Client: A tryptophan, flanked in its strand by a glutamate and an arginine, marks this site on a DUF3303 domain-containing protein from Actinomycetes.

The target is: MLWYCAYQALPQVRSTDLARRFLQRHDAGSNQPAFLRGWYTFPTGSAGFVLIEVDTPKELAAILDPYSTMVEWRVEAVSEFNYNQVLEELRRNARRAAEEDLKAGIPPEVVAGLLAR

The starting minibinder is: NFDIDLESDDLPETEEQAEKLIEVFEEFLDESDDVELSAIAIELIFKLKRFLFDIRFTGNLERFKFQLRSLFRSGEYKEFLRRAQ

This is the structural model for those sequences.
């Protein structure tokens, strides 16, 4: 399961405080980089997000917990799509919408006119 | 034990009550298949842990009570209660 985990440092927490906590955990062998699918940071270094792949919410909580007194976390389960998967999904949705238009008695020429705009 | 009456004077206000609530959310993470509620529970656990850390460092009981009341009135907590029913 893929997790979007956005962080924002609390007002009293410097980016160097976050760096020291991260290095402390790295030196102790406690970081789990194998579960890290991505890490994106804003230019200030005080905010960003990580993509973490773990099976359970409890495992996720254990990974994030060491920073819970230093940052505000926002957590959501997410799905990864590629361009071709998105196209196929949109094509299926467009076909379904066309079938629903026909059931509703909407003329095909009306739909074509809307889509030509 | 999620049914907190926001209009009641019985809102959790002590460190012990906050710790108990963390345990309830952690047990929810062990027992639930609801991914979206589990995400909310994780965020609520971390806020409670931060409030406990802050009062243990500062001793500021009035700030701690304000933080707890704000959490129980928050959209996150209300969403959890709404969906957990």
């Amino acid at each position: 399961m893929l997790w979007y985990c956005a962080y924002q440092a609390l007002p009293q927490v410097r980016s160097t405080d976050l760096a020291r906590r991260f290095l402390q955990r790295h030196d102790a062998g406690s970081n789990q980089p194998a579960f890290l699918r991505g890490w994106y940071t804003f230019p200030t270094g005080s905010a960003g997000f990580v993509l973490i792949e773990v099976d359970t919410p409890k495992e996720l909580a254990a990974i994030l917990d060491p920073y819970s007194t230093m940052v505000e976390w926002r957590v959501e389960a997410v799905s990864e799509f590629n361009y071709n998967q998105v196209l196929e999904e949109l094509r299926r949705n467009a076909r379904r919408a066309a079938e629903e238009d026909l059931k509703a008695g909407i003329p095909p020429e009306v739909v074509a006119g809307l889509l030509a705009r | 034990n999620f049914d907190i009456d926001l209009e009641s004077d019985d809102l959790p206000e002590t460190e012990e009550q906050a710790e108990k609530l963390i345990e309830v959310f952690e047990e929810f993470l062990d027992e639930s298949d609801d991914v979206e509620l589990s995400a909310i529970a994780i965020e609520l656990i971390f806020k409670l842990k931060r409030f406990l850390f802050d009062i243990r460092f500062t001793g500021n009981l009035e700030r701690f009570k304000f933080q707890l009341r704000s959490l129980f009135r928050s959209g996150e907590y209300k969403e959890f209660l709404r969906r957990a029913q």

How do they meet?

Consultant: The binder's second helix lies across a target helix and the strand carrying that tryptophan, Trp73. All structures and effects here come from computation, with nothing measured experimentally. Mutations are always in the binder, and their contact partners belong to the target.

Client: The first step changes alanine 39 to arginine, isoleucine 42 to valine and glutamate 43 to glutamine, all in the second helix. Ala39 touches target Val75, Ile42 meets Pro57 and Leu60, and Glu43 lies against Arg74 while hydrogen-bonding to Val75's backbone.

Consultant: The predicted loss is large. Arg39 pairs with target Glu76 and Gln43 keeps the backbone bond, but Val42 only grazes the surface, and binder Lys47 loses its salt bridge to Glu72. The new charge pair probably cannot offset those losses.

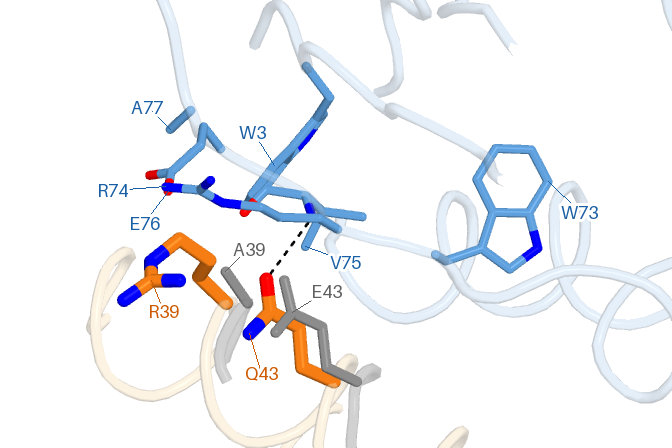
Alanine 39 to arginine and glutamate 43 to glutamine near target Val75 and Glu76, with old side chains gray, new ones orange and target residues blue. Throughout, dashed lines are the polar contacts of just the one model drawn; the text goes by what most predictions agree on, which may be fewer bonds.

Client: What about aspartate 30 to serine, isoleucine 42 to valine, glutamate 43 to lysine and arginine 50 to tyrosine? Asp30, in the first helix, pairs with target Lys58, while Arg50 pairs with Glu72 and touches Leu10.

Consultant: Predicted affinity is far lower, and the binder cannot be placed reliably. Removing two salt bridges at once is a plausible cause.

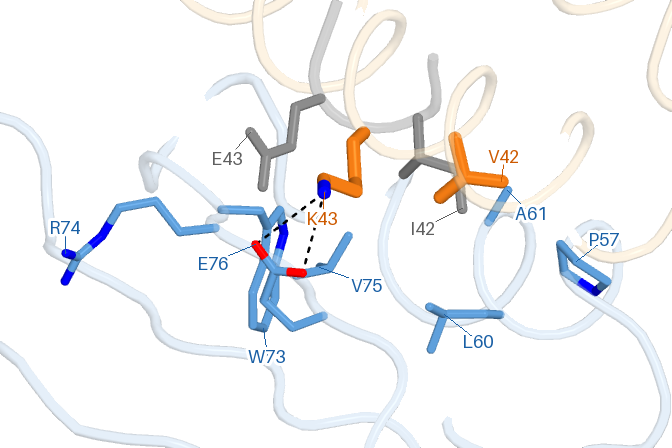
Isoleucine 42 to valine and glutamate 43 to lysine, near target Pro57, Leu60 and Arg74.

Client: Next come valine 35 to leucine, alanine 39 to serine, isoleucine 42 to tyrosine and glutamate 76 to methionine. Val35 rests on target Met1 and Trp3; the binder's Glu76, in its fourth helix, has no steady partner.

Consultant: The predicted effect is strongly negative, with no trustworthy arrangement to inspect. Tyrosine may be too bulky for the space beside target Pro57 and Leu60.

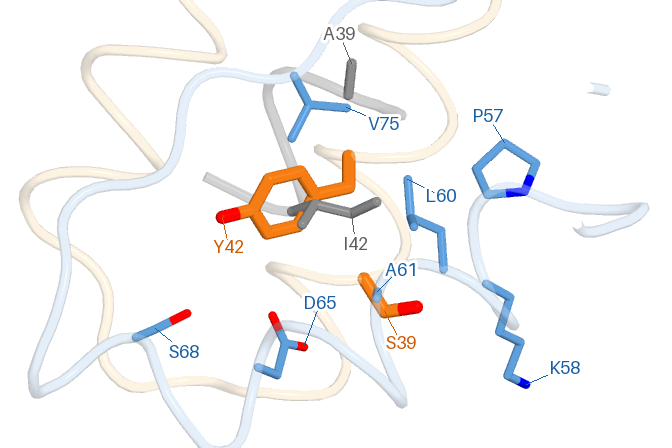
Isoleucine 42 to tyrosine and alanine 39 to serine, near target Pro57, Leu60 and Val75.

Client: And valine 35 to isoleucine, glutamate 43 to arginine and phenylalanine 46 to leucine? Phe46 sits centrally, against target Ala61, Leu64, Asp65, Ser68 and Trp73.

Consultant: That brings a large predicted loss. Leu46 keeps those neighbors except Ala61, and Ile35 touches Met1 but not Trp3. Arg43 retains the backbone bond and pairs with target Glu76, yet its positive charge may be unwelcome near Arg74.

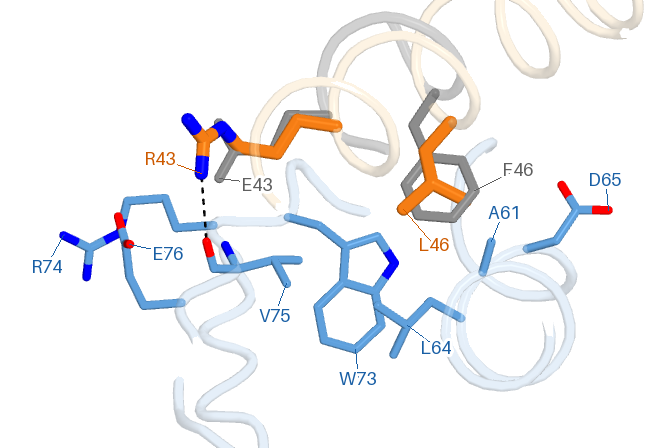
Phenylalanine 46 to leucine and glutamate 43 to arginine, near target Leu64, Trp73 and Arg74.

Client: Take aspartate 30 to proline, arginine 50 to tyrosine and phenylalanine 53 to leucine. Asp30 and Arg50 hold their salt bridges, and Phe53 leans on Thr69 in a target loop.

Consultant: Predicted affinity falls sharply, and the binder's position is uncertain. Neither replacement at 30 or 50 can form a salt bridge, and proline may also distort the first helix.

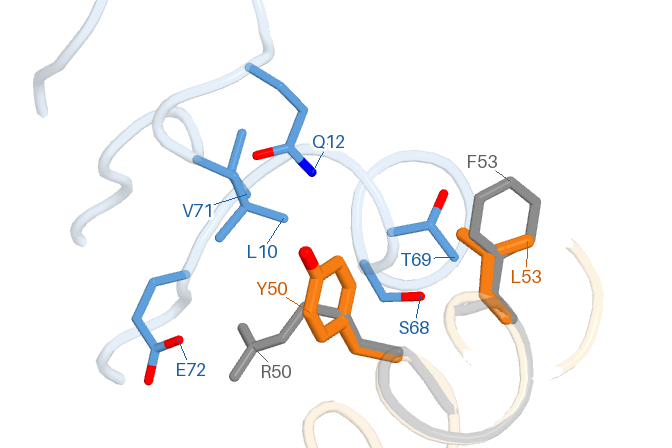
Arginine 50 to tyrosine and phenylalanine 53 to leucine, overlaid on the baseline pose near target Leu10, Thr69 and Glu72.

Client: How about glutamate 43 to glutamine, phenylalanine 46 to glycine, phenylalanine 53 to methionine and glutamate 76 to glutamine? These involve the contacts with target Val75, Trp73 and Thr69.

Consultant: The predicted effect is negative. Gln43 keeps the backbone bond and Met53 still meets Thr69, but Gly46 merely brushes Asp65 and Ser68. Glycine probably leaves the nonpolar patch uncovered, and it favors helices poorly.

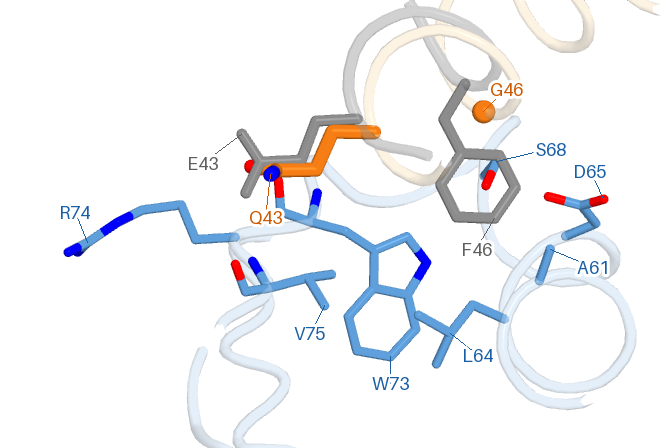
Phenylalanine 46 to glycine and glutamate 43 to glutamine, near target Leu64, Trp73 and Val75.

Client: Next come phenylalanine 46 to leucine, aspartate 54 to asparagine and alanine 84 to threonine. Only Phe46 steadily touches the target, around Leu64 and Trp73.

Consultant: This gives a predicted gain, and all three mutations enter the baseline. Leu46 covers Leu64, Asp65, Ser68 and Trp73. Binder Arg50 now also lies against Ser68 and Thr69, and binder Leu29 against Pro57. A smaller hydrophobic side chain may let the helix settle better, though Asn54 and Thr84 could contribute without touching the target. The earlier loss involving Leu46 probably came from its companion mutations.

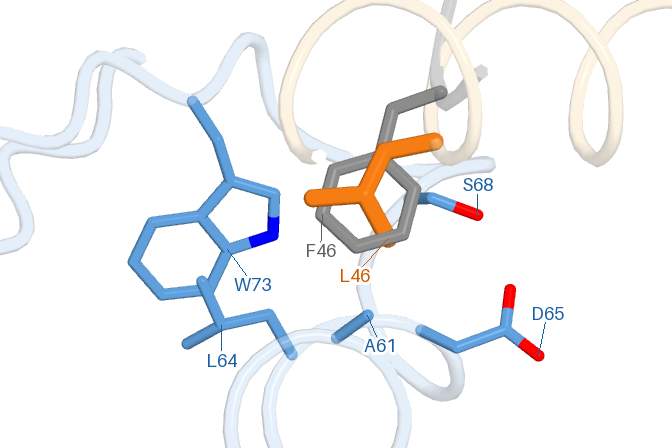
Phenylalanine 46 to leucine, near target Leu64, Asp65, Ser68 and Trp73.

Client: From that baseline, what of serine 38 to asparagine, lysine 47 to methionine, arginine 50 to leucine and phenylalanine 53 to tyrosine? Ser38 touches target Pro57, and Phe53 touches Thr69. Lys47 and Arg50 both pair with Glu72, and Arg50 hydrogen-bonds to the backbone of Ser68 and Val71.

Consultant: Predicted affinity is much lower, and no dependable complex emerges. Target Glu72 loses both positive partners, which seems the likeliest cause.

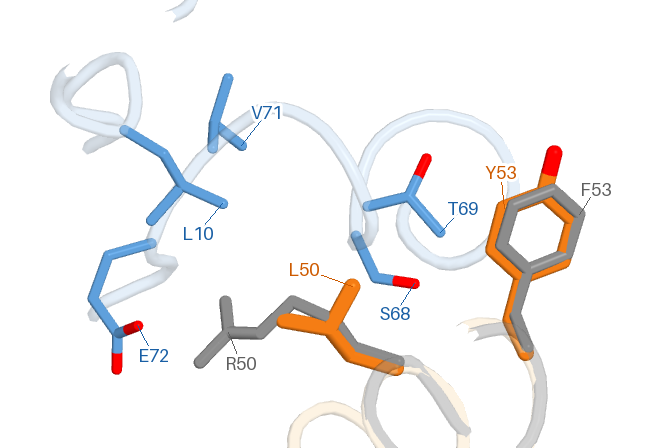
Arginine 50 to leucine and phenylalanine 53 to tyrosine, overlaid on the baseline pose near target Thr69 and Glu72.

Client: Consider leucine 46 to isoleucine, arginine 50 to lysine, phenylalanine 53 to leucine and glutamate 76 to aspartate. The first three cover the target from Leu64 to Trp73, and binder Glu76 pairs with Arg74 in this baseline.

Consultant: Conservative as they look, they bring a large predicted loss and leave the contacts unresolved. Lysine may be unable to reproduce arginine's spread of hydrogen bonds, and isoleucine's branch near the backbone may fit poorly.

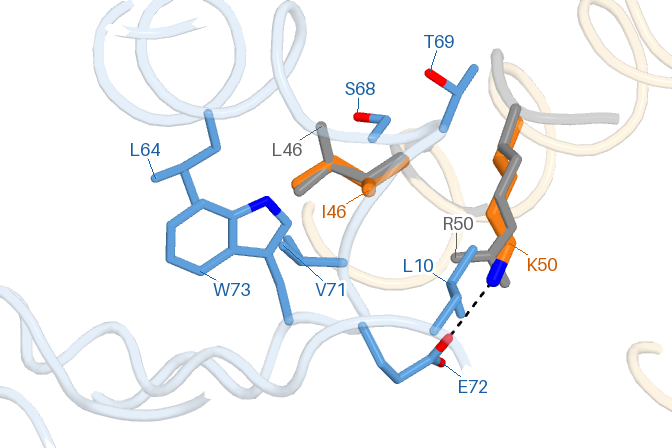
Leucine 46 to isoleucine and arginine 50 to lysine, near target Leu64, Glu72 and Trp73.

Client: And lysine 49 to glutamate, arginine 50 to glutamine and glutamate 76 to arginine? The old residues pair with target Asp65, Glu72 and Arg74, respectively.

Consultant: The predicted effect is strongly negative. Gln50 keeps the backbone bonds without the salt bridge, and Glu49 faces the like-charged Asp65. Binder Arg76 reaches target Glu76 and Val75's backbone but sits near Arg74. Poorer charge matching probably outweighs the additions.

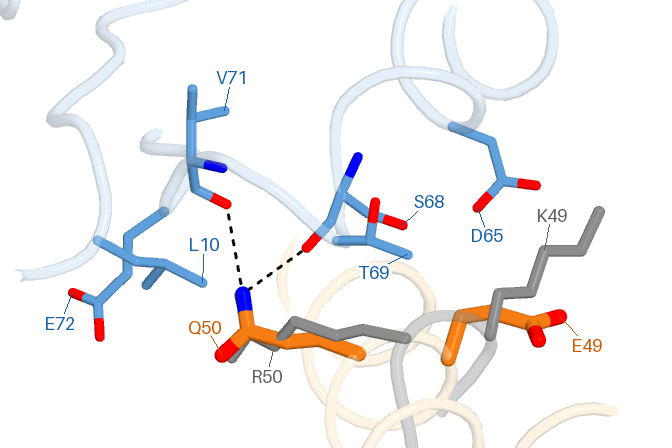
Arginine 50 to glutamine and lysine 49 to glutamate, near target Asp65, Ser68 and Glu72.

Client: This step changes leucine 29 to valine, glutamate 43 to arginine and glutamate 76 to proline. Leu29 rests on target Pro57 and Lys58, and both glutamates pair with Arg74.

Consultant: A large predicted loss follows. Val29 keeps its neighbors, but Arg43 loses the backbone bond, Pro76 has no steady partner, and binder Ile42 slips off Leu60 and Val75. Target Arg74 now faces a positive charge in place of two negative ones, a likely source of strain.

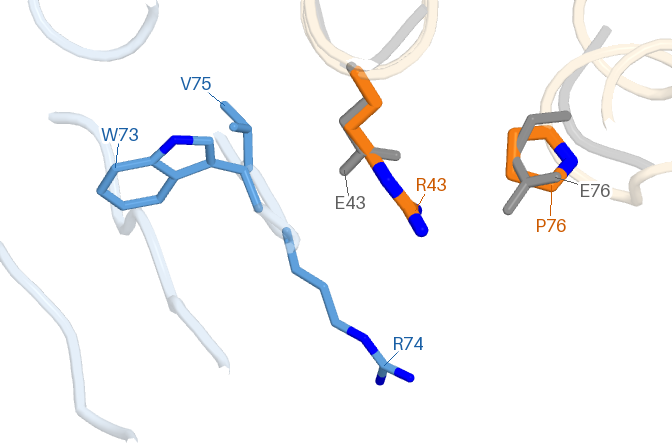
Glutamate 43 to arginine and glutamate 76 to proline, near target Arg74 and Val75.

Client: What about alanine 39 to aspartate, glutamate 43 to isoleucine and arginine 50 to serine? All three old residues contact the target strand running from Val71 to Val75.

Consultant: Predicted affinity drops steeply, with no reliable placement. Isoleucine's side chain cannot hydrogen-bond, serine is probably too short to reach Glu72, and aspartate would put charge against nonpolar Val75.

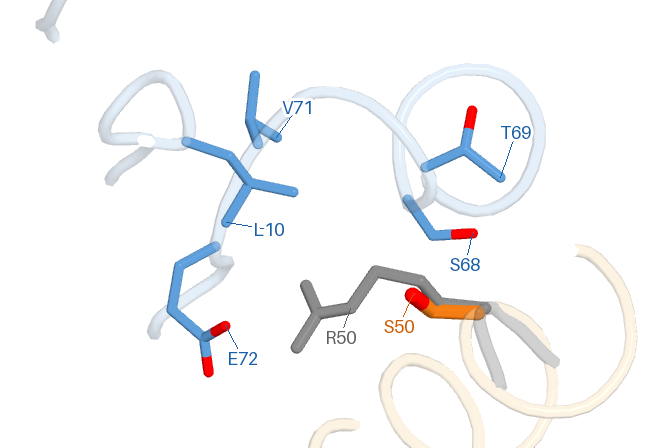
Arginine 50 to serine, overlaid on the baseline pose near target Ser68, Val71 and Glu72.

Client: Take isoleucine 42 to glutamate, glutamate 43 to tyrosine, lysine 47 to tryptophan and arginine 50 to isoleucine. Ile42 nestles among target Pro57, Leu60, Ala61 and Val75; the others pair with Arg74 or Glu72.

Consultant: The predicted loss is large, and how the chains would meet is unclear. Burying a charge while removing those salt bridges could explain it.

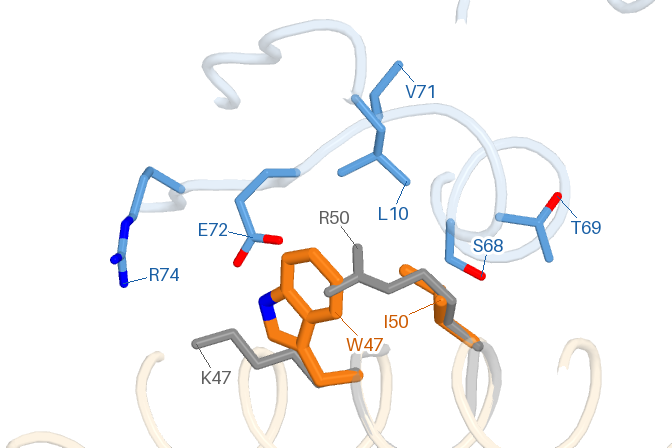
Arginine 50 to isoleucine and lysine 47 to tryptophan, overlaid on the baseline pose near target Glu72 and Arg74.

Client: How about leucine 29 to glutamine, alanine 39 to isoleucine and glutamate 43 to glutamine? Leu29 touches target Pro57 and Lys58, and the other two meet Val75.

Consultant: Predicted affinity is far lower, and the geometry is too uncertain to show why. Isoleucine may crowd Val75, while the glutamines give up a nonpolar contact and a charge pair.

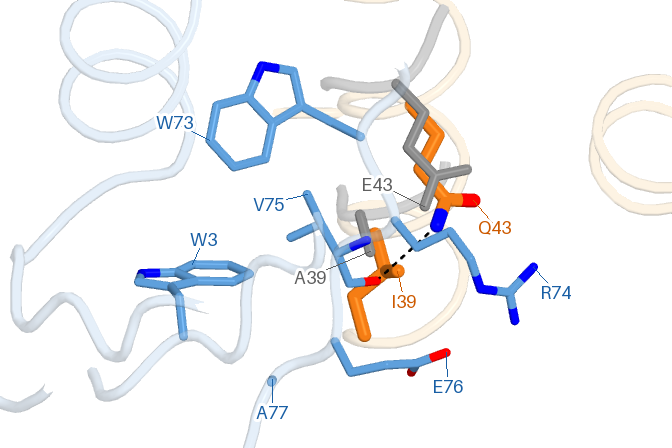
Glutamate 43 to glutamine and alanine 39 to isoleucine, near target Trp3, Arg74 and Val75.

Client: Next come aspartate 30 to alanine, alanine 39 to serine, lysine 49 to arginine and phenylalanine 53 to aspartate. Their present target partners are Lys58, Val75, Asp65 and Thr69, in that order.

Consultant: The predicted effect is negative. Ser39, Arg49 and Asp53 keep those neighbors, but the salt bridges to Lys58 and Asp65 disappear, and binder Val35 leaves Trp3. The missing charge pairs may account for it.

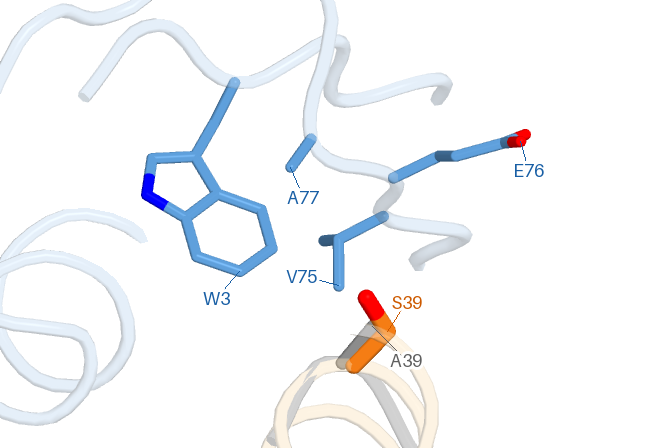
Alanine 39 to serine, near target Trp3 and Val75.

Client: And serine 38 to asparagine, phenylalanine 51 to tyrosine, phenylalanine 53 to alanine and phenylalanine 57 to glutamate? Ser38 touches target Pro57 and Phe53 touches Thr69; the other two have no steady partner.

Consultant: Predicted affinity is higher, so all four join the baseline. Asn38 stays on Pro57, Ala53 only skims Thr69, and Tyr51 and Glu57 make no lasting contact. Binder Ala39 takes over from Val35 against Trp3, and Leu46 reaches Ala61. These small shifts do not clearly explain the gain, and no single mutation can be credited.

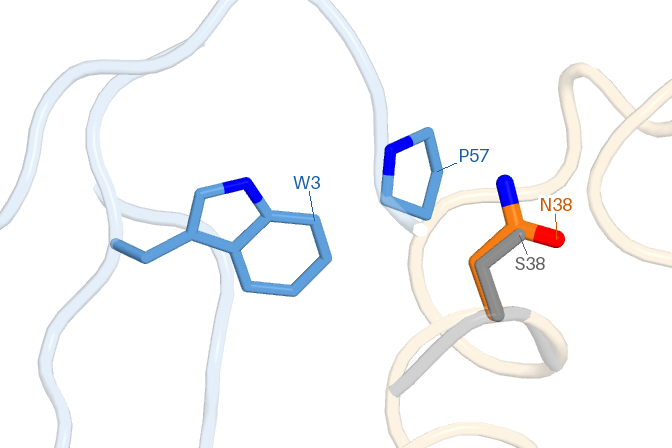
Serine 38 to asparagine, near target Trp3 and Pro57.

Client: Which design comes out best overall?

Consultant: This one, with higher predicted affinity than the start. It carries Leu46, Asn54 and Thr84, followed by Asn38, Tyr51, Ala53 and Glu57.

Its sequence is: NFDIDLESDDLPETEEQAEKLIEVFEEFLDESDDVELNAIAIELILKLKRYLANIRETGNLERFKFQLRSLFRSGEYKEFLRRTQ

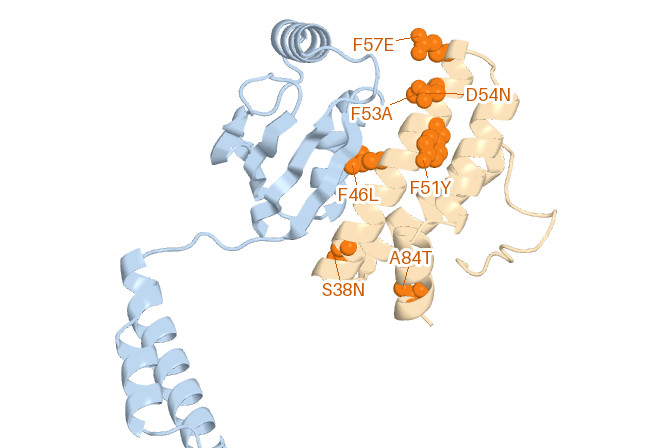
The whole final complex, with the target pale blue, the binder pale orange and side chains that differ from the start as orange spheres.

Client: So what does this target want from a binder?

Consultant: The predictions favor a helix with a nonpolar center and matched charges around it. The center has a small Ala39 against target Trp3 and Val75, Ile42 against Pro57 and Leu60, and a medium-sized Leu46 against Leu64 and Trp73. Binder Leu29 and Val35 extend that surface, while position 53 needs no aromatic ring.

Around the center, they favor acidic Asp30 facing target Lys58, and Glu43 beside Arg74, bonded to Val75's backbone. Basic Lys49 faces target Asp65, and Lys47 and Arg50 face Glu72, with the arginine also bonding to the target's backbone.

Every step replacing binder Ala39, Ile42, Glu43 or Arg50 brings a predicted loss, though always alongside other mutations. With that caution, the predictions argue against bulk at 39, resizing or charging 42, glycine at 46, and removing or reversing the surrounding charges.